Scientist: The target is the phosphocarrier protein HPr from Planctomycetota.

Target sequence: MDKSATRRVVVSRPTGLHARPCVAVATMARRFRSKIKVRCHRQTVDASDVLQLLTLGAGQGTELVLLADGPDAEEALDALEQLFANDFVLPETFGKSAGGE

Starting binder: NEAEEEQRRMINRMIELVERYMPPREARRLKRVLRKMEEEEPDEEFLEMLRIIEEAIKERIRRALR

Predicted complex (target, then binder):
């Protein structure tokens, strides 16, 4: 049974949705079976496509709508919401981003 | 400044790929984004992100060609 979910997030980084956030979002989105999209104003892109994310050009303070449709839709948006809240640091269980400490 | 040179090399390589192999409208949009990335100060994590982006460009091109 497919589920649908939506979440609103805000781009909090001064530099906006640049390379690092876009890669993090795409990496996270690819983990889930649901189809995940990001809406910015009138433009909607595939959250698993880093190139589409980059072309959004979302600046600091921009509100985005995350949309998920699929069997793990709520889990997917929970993870993405946390990613936006944690400055796009991917969780350790997801992979080995050994950014220095 | 070794990191800045690598950043420039990677971005130039990506621009060449998008110009040569992608539809003009898509290439123009990506080039604009890539040139803005050139203005950022590179660190090791940023260079790794550029590598991921370059691989995504190559994959997009591979799918478009076949």
């Amino acid at each position: 049974m497919d589920k649908s979910a939506t979440r609103r997030v805000v781009v909090s980084r001064p530099t906006g949705l640049h390379a690092r956030p876009c890669v993090a979002v795409a990496t996270m989105a690819r983990r889930f079976r649901s189809k995940i999209k990001v809406r910015c104003h009138r433009q909607t892109v595939d959250a698993s496509d880093v190139l589409q994310l980059l072309t959004l050009g979302a600046g600091q303070g921009t509100e985005l709508v995350l949309l998920a449709d699929g069997p793990d839709a709520e889990e997917a948006l929970d993870a993405l919401e946390q990613l936006f809240a944690n400055d796009f640091v991917l969780p350790e269980t997801f992979g080995k981003s050994a950014g220095g400490e | 400044n070794e990191a800045e040179e690598e950043q420039r090399r990677m971005i130039n390589r990506m621009i060449e790929l998008v110009e040569r192999y992608m539809p003009p409208r898509e290439a123009r949009r990506l080039k604009r984004v890539l040139r803005k990335m050139e203005e950022e100060e590179p660190d090791e994590e940023f260079l790794e992100m550029l590598r991921i982006i370059e691989e995504a460009i190559k994959e997009r091109i591979r799918r478009a060609l076949r």

All structures and binding effects here are computed, and would need experiments to confirm them.

The first candidate makes M37I, F46Y and I53M. Binder Met37 rests on target Ala19 and Leu54, Phe46 grazes Ala19 and Arg20, and Ile53 meets Val23 and Leu54. What happens?

Colleague: The combination is predicted to be very harmful. No reliable pose emerges. Reshaping several side chains may spoil the hydrophobic fit, but none can be singled out.

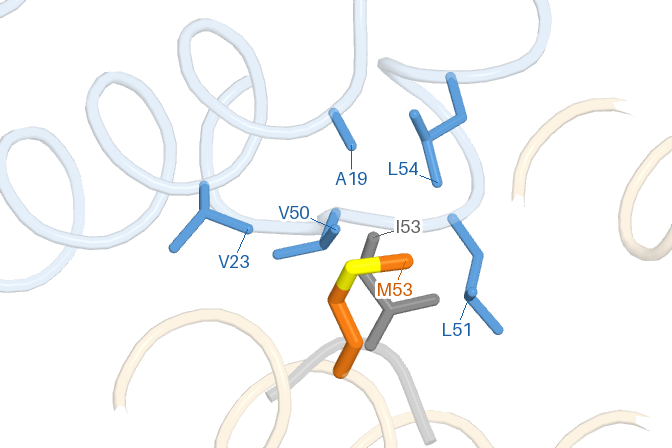
I53M near target Val23 and Leu54, with the old side chain gray, the new one orange and target residues blue. Dashes in these pictures mark polar contacts in a single prediction; the description keeps to bonds found in a majority of the models.

Scientist: What about M22L and V33A? Loop residue Met22 brushes target Leu51, while Val33, in helix 2, lies against target Leu54.

Colleague: These are predicted to strengthen binding, making this the best design so far. Leu22 has no lasting target contact, Ala33 still meets Leu54, and binder Arg29 now reaches target Thr55. The smaller alanine may let the helix settle closer.

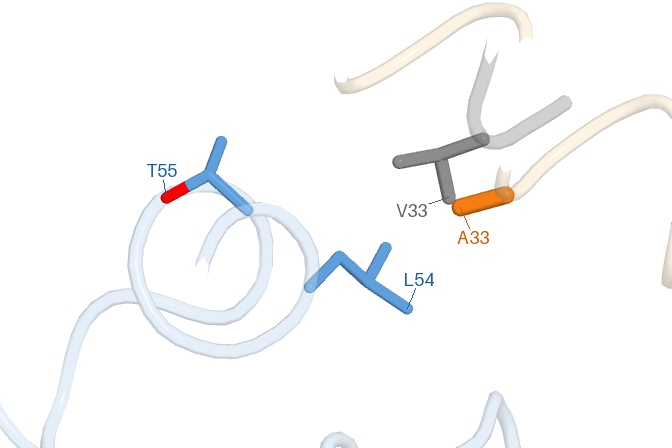
V33A beside target Leu54 and Thr55.

Scientist: From there, take R29H, M49E and R60L. Arg29 touches target Thr55 and hydrogen-bonds to Gln43. In helix 3, Met49 covers target Arg20 and Val23, and Arg60 leans on Leu51.

Colleague: Binding is predicted to weaken sharply, with no trustworthy pose. One possible cost is placing charged glutamate against nonpolar Val23, even with Arg20 nearby.

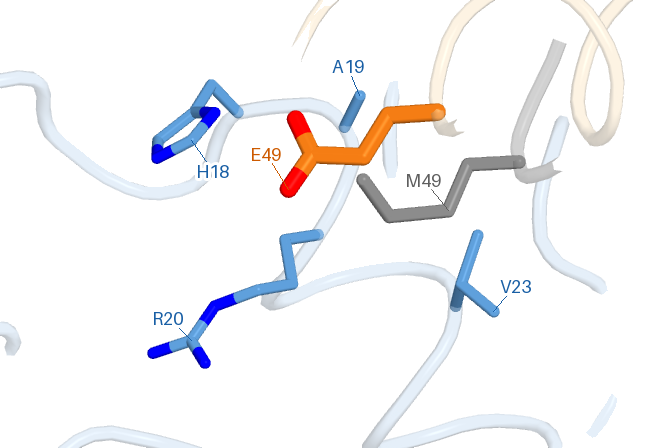
M49E near target Arg20 and Val23.

Scientist: And R29H with I57L? That replaces the partner of target Gln43 and Thr55, plus a helix 3 isoleucine resting on target Leu51.

Colleague: The pair is predicted to be harmful. His29 keeps Thr55 but loses the hydrogen bond, perhaps for lack of reach. Leu57 only skims Leu51, and binder Leu30 loses that residue too.

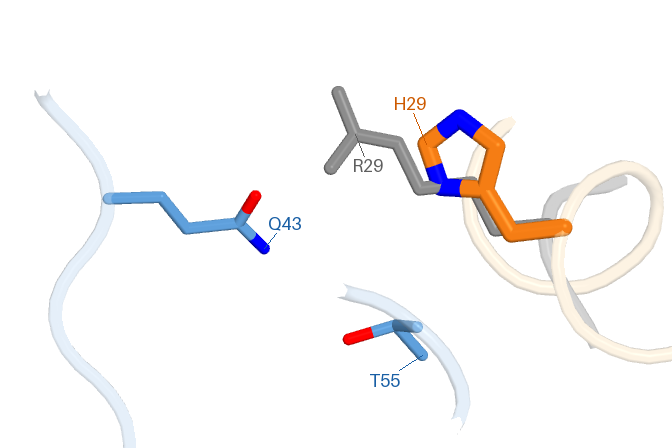
R29H with target Gln43 and Thr55.

Scientist: Suppose L30N accompanies M49E. Leu30, in helix 2, sits on target Leu51 and Thr55, and Met49 on Arg20 and Val23.

Colleague: That is predicted to weaken binding greatly, and the pose is uncertain. Both mutations put polar groups at greasy contacts, where shedding water is probably costly.

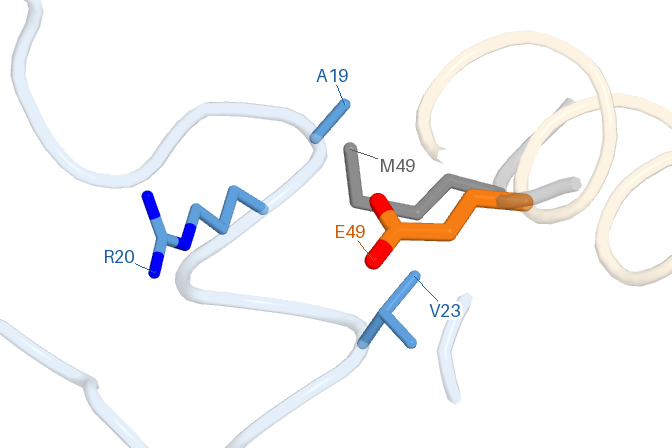
M49E, laid onto the earlier design's pose, near target Ala19, Arg20 and Val23.

Scientist: How do R29Q and A56F fare? Arg29 engages target Gln43 and Thr55, and Ala56, in helix 3, touches target Leu51.

Colleague: They are predicted to be harmful. Gln29 retains only Thr55. Phe56 spreads over target Arg30, Val50 and Leu51, but binder Ile53 comes off Leu54. The ring may prop the surfaces apart, so added contact need not mean better fit.

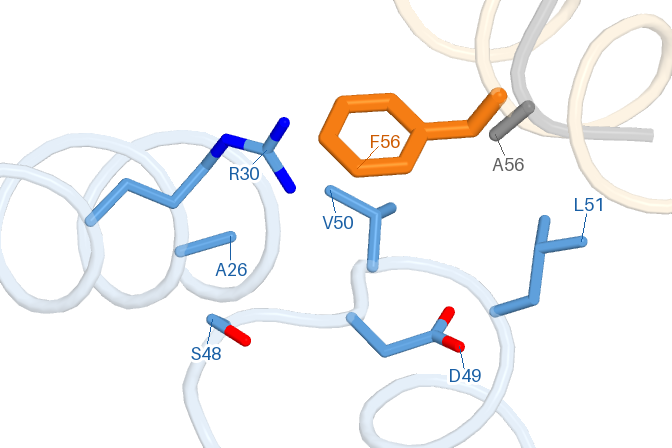
A56F among target Arg30, Val50 and Leu51.

Scientist: Next are A33S and F46L. Ala33 lies on target Leu54, and Phe46, in helix 3, lightly touches Ala19.

Colleague: A large loss of binding is predicted. Ser33 hardly meets Leu54, and Leu46 just grazes target Arg20. Binder Leu30 gains Leu54, but Met37 and Ile53 lose it. A hydroxyl may be unwelcome beside that leucine, though the missing ring could matter too.

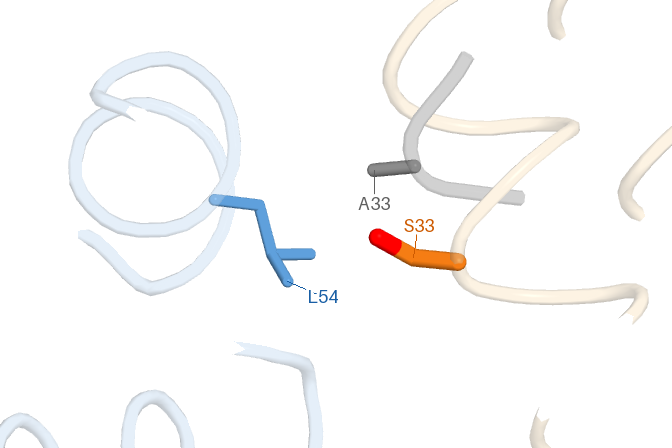
A33S beside target Leu54.

Scientist: What of R29E and K36Y? Arg29 has target Gln43 and Thr55, while Lys36, also in helix 2, brushes target His18.

Colleague: This candidate is predicted to weaken binding. Tyr36 settles against His18, and Glu29 keeps Thr55 without bonding to Gln43. Glutamate cannot donate a hydrogen bond as arginine does, which may outweigh the ring's new contact.

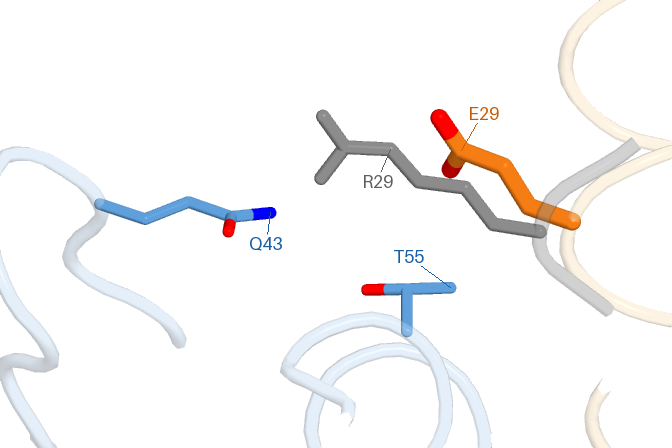
R29E with target Gln43 and Thr55.

Scientist: Consider R29Y, M49Y and I52L. Arg29 contacts target Gln43 and Thr55, Met49 spans Arg20 and Val23, and Ile52, a turn further along, meets Val23.

Colleague: Together they are predicted to be highly harmful. Tyr49 keeps the methionine's partners, but Leu52 scarcely reaches Val23, and Tyr29 loses Gln43 and only skims Thr55. Bulk at 49 might push its neighbour away.

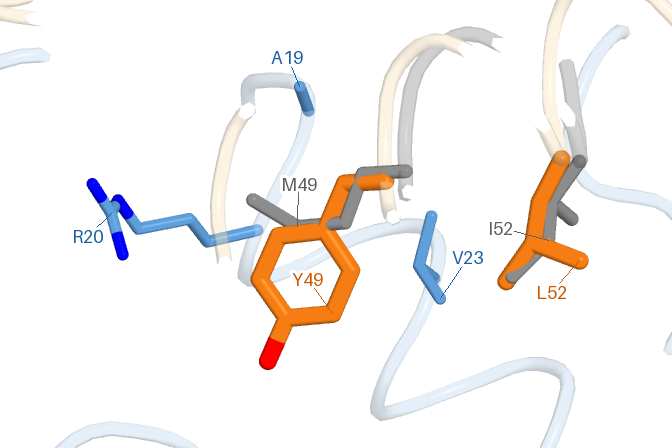
M49Y and I52L near target Ala19, Arg20 and Val23.

Scientist: And L30M, E40V and I53V? Leu30 covers target Leu51 and Thr55, loop residue Glu40 grazes His18, and Ile53 sits on Val23 and Leu54.

Colleague: Predicted binding falls steeply, and no dependable pose remains. Shortening Ile53 could leave a gap, but without contacts that is a guess.

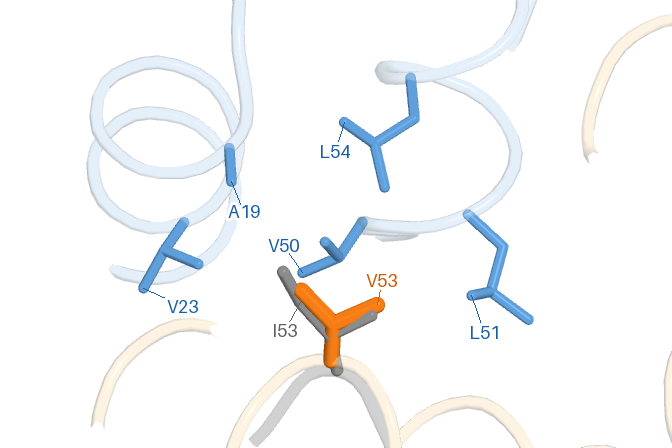
I53V near target Val23, Leu51 and Leu54.

Scientist: What if E40P comes with F46Y? Glu40 and Phe46 make only glancing contact, with target His18 and Ala19 respectively.

Colleague: They are predicted to be harmless but bring no gain, so the best design so far stands. Pro40 lets go of the target, while Tyr46 rests on Ala19. Tyrosine preserves the ring, so it probably wasn't the main problem in the first candidate.

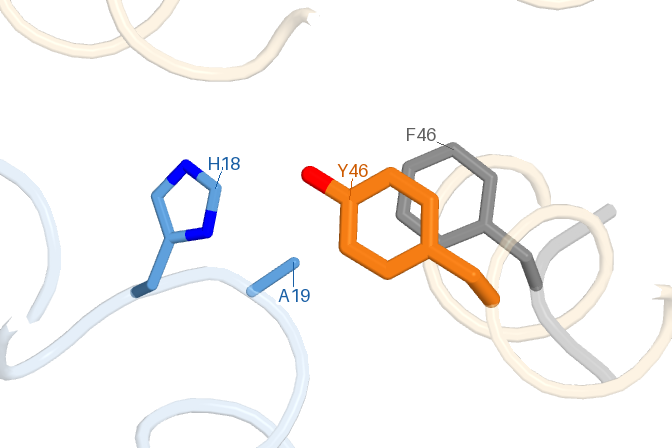
F46Y near target His18 and Ala19.

Scientist: Now R29Y, A33K and I57V. Arg29 meets target Gln43 and Thr55, Ala33 meets Leu54, and Ile57 meets Leu51.

Colleague: These are predicted to weaken binding severely. Tyr29 keeps only Thr55 and Val57 stays on Leu51, but Lys33 hardly touches Leu54. Binder Ile53 loses Leu54, and Ala56 loses Leu51. A long, charged lysine probably fits poorly where alanine sat.

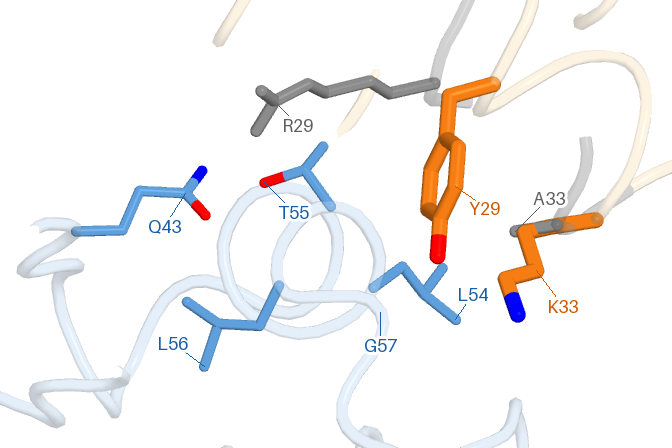
R29Y and A33K near target Gln43, Leu54 and Thr55.

Scientist: How about N1S, M49A and I57L? Asn1 has no lasting target contact, Met49 lies over target Arg20 and Val23, and Ile57 over Leu51.

Colleague: The set is predicted to be helpful and becomes the best design so far. Ser1 stays free, Leu57 holds Leu51, and Ala49 sits on Ala19 and Arg20. Binder Glu45 gains a salt bridge to Arg20, and Glu40 reaches target Thr15. Trimming position 49 plausibly allows a closer approach, though no candidate isolates it.

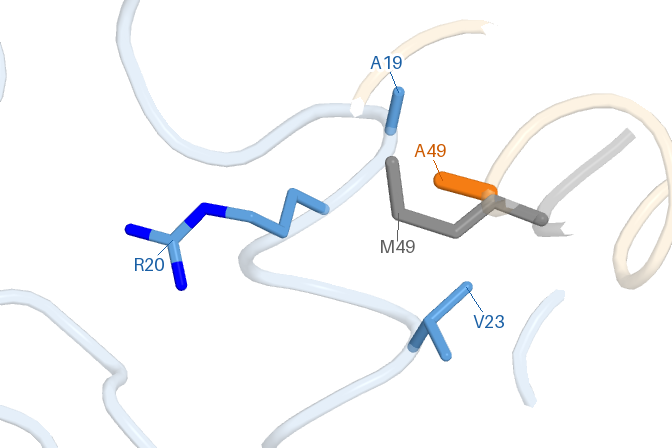
M49A near target Ala19, Arg20 and Val23.

Scientist: On that background, take L30Y, I53T and A56D. Leu30 now touches target Leu51, Leu54 and Thr55. Ile53 touches Ala19, Val23 and Leu54, and Ala56 touches Leu51.

Colleague: They are predicted to be very harmful. The pose shifts: Tyr30 loses Leu54, Thr53 moves to Leu51, and Asp56 just brushes target Ser48. Despite new contacts elsewhere, binder Glu40 leaves Thr15 and Glu45 stops resting on Arg20. Polar groups likely disrupt the hydrophobic centre.

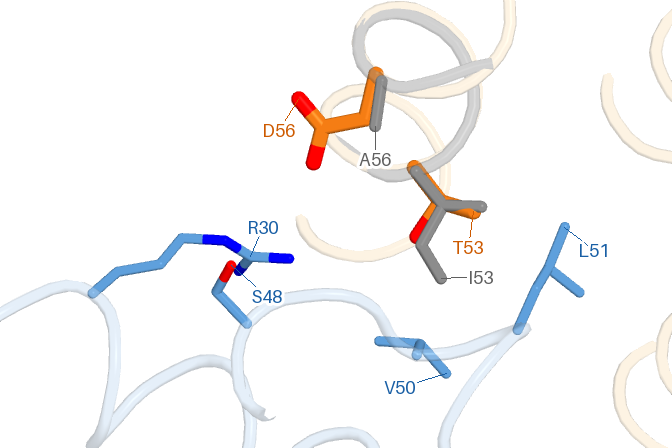
I53T and A56D near target Ser48, Val50 and Leu51, with the old binder laid onto the new pose.

Scientist: What about L30I, E40R and I53M? Leu30 and Ile53 have those same partners, while Glu40 touches target Thr15 and hydrogen-bonds to His18.

Colleague: Much weaker binding is predicted. Ile30 keeps only Thr55, and Arg40 merely grazes His18. Met53 trades Val23 for target Cys22 and Val50. Hydrophobicity alone seems insufficient without the matching shape, and the lost hydrogen bond may add to the cost.

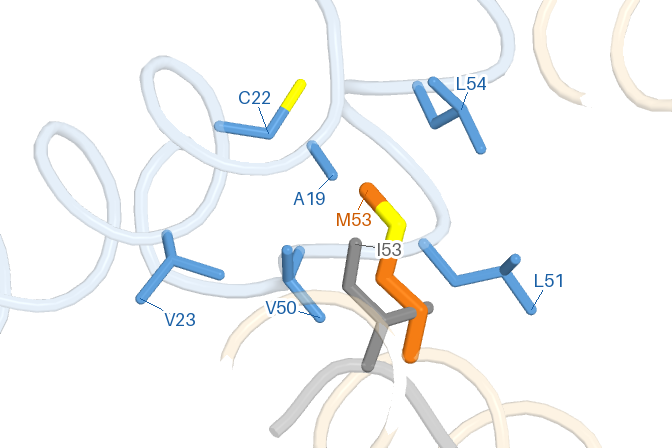
I53M among target Ala19, Cys22, Val23, Val50 and Leu54.

Scientist: Then D43P and F46V? Binder Asp43 is in a loop with no stable target contact, and Phe46 now rests on target Ala19.

Colleague: The pair is predicted to be harmful. Neither new residue holds the target, and Glu40 loses Thr15, although Ile53 gains Val50. Valine is probably too short to replace the ring, and proline may alter the loop.

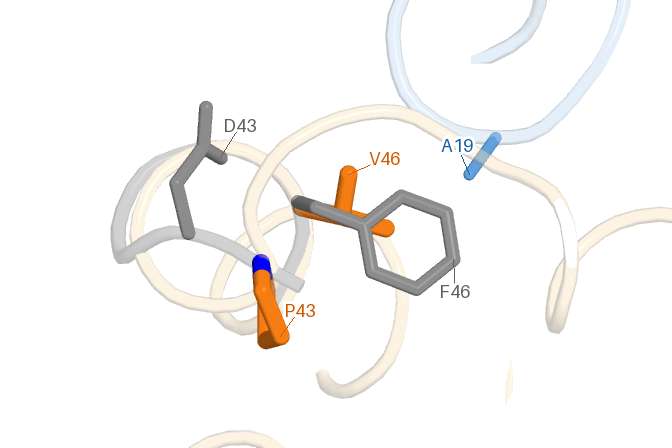
F46V and D43P near target Ala19.

Scientist: And M37I with L50I? Met37 spans target His18, Ala19 and Leu54, while Leu50, in helix 3, skims Ala19.

Colleague: These are predicted to weaken binding. Ile37 retains only Ala19, and Ile50 loses touch with the target. Isoleucine branches near the backbone and likely lacks methionine's flexible reach.

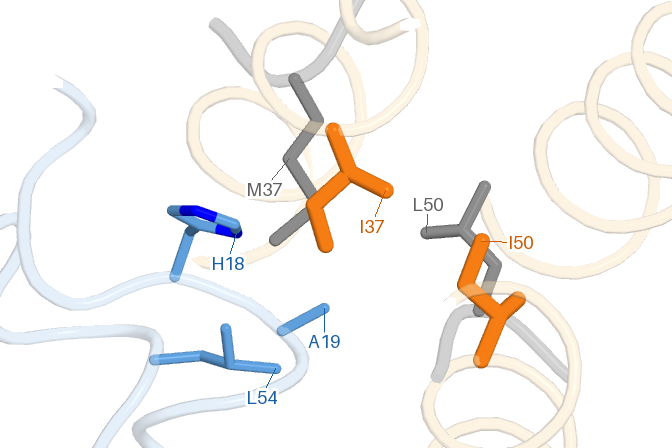
M37I and L50I near target His18, Ala19 and Leu54.

Scientist: What do M10L, R29K and R66Q do? Met10, in helix 1, and terminal Arg66 have no lasting target contact. Arg29 touches target Thr55, but by now lacks its bond to Gln43.

Colleague: They are predicted to be helpful, and are kept. Lys29 stays on Thr55, and the other two remain off the target. The contacts don't explain the gain, though lysine preserves the length and charge that earlier replacements gave up.

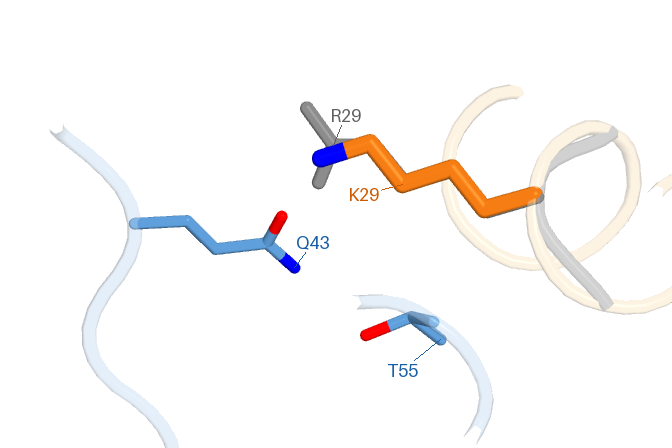
R29K with target Gln43 and Thr55.

Scientist: Which design is best overall?

Colleague: That one, with a confidently modelled interface and far stronger predicted binding than the start. It carries N1S, M10L, M22L, R29K, V33A, M49A, I57L and R66Q.

Final binder: SEAEEEQRRLINRMIELVERYLPPREARKLKRALRKMEEEEPDEEFLEALRIIEEALKERIRRALQ

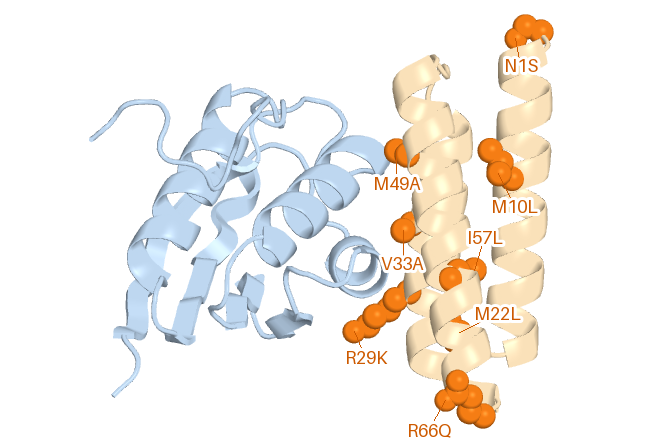
The final complex, with the target pale blue, the binder pale orange and side chains that differ from the start as orange spheres.

Scientist: So what does this target want?

Colleague: The predictions favor a close hydrophobic fit from binder helices 2 and 3 over target Ala19, Val23, Leu51 and Leu54. Binder Leu30, Met37, Ile52, Ile53 and Leu57 supply it, with small alanines at 33 and 49, a ring at 46, and Arg60 against Leu51. Around that patch, they favor a long, positive side chain at 29 by target Thr55, Glu40 hydrogen-bonded to target His18, and Glu45 paired with target Arg20.

They disfavor polar or charged groups at binder positions 30, 33, 49, 53 and 56, large rings at 30, 49 and 56, and even similar hydrophobic replacements at 30, 37 and 53. Since the mutations always come in groups, each single-position preference remains an inference.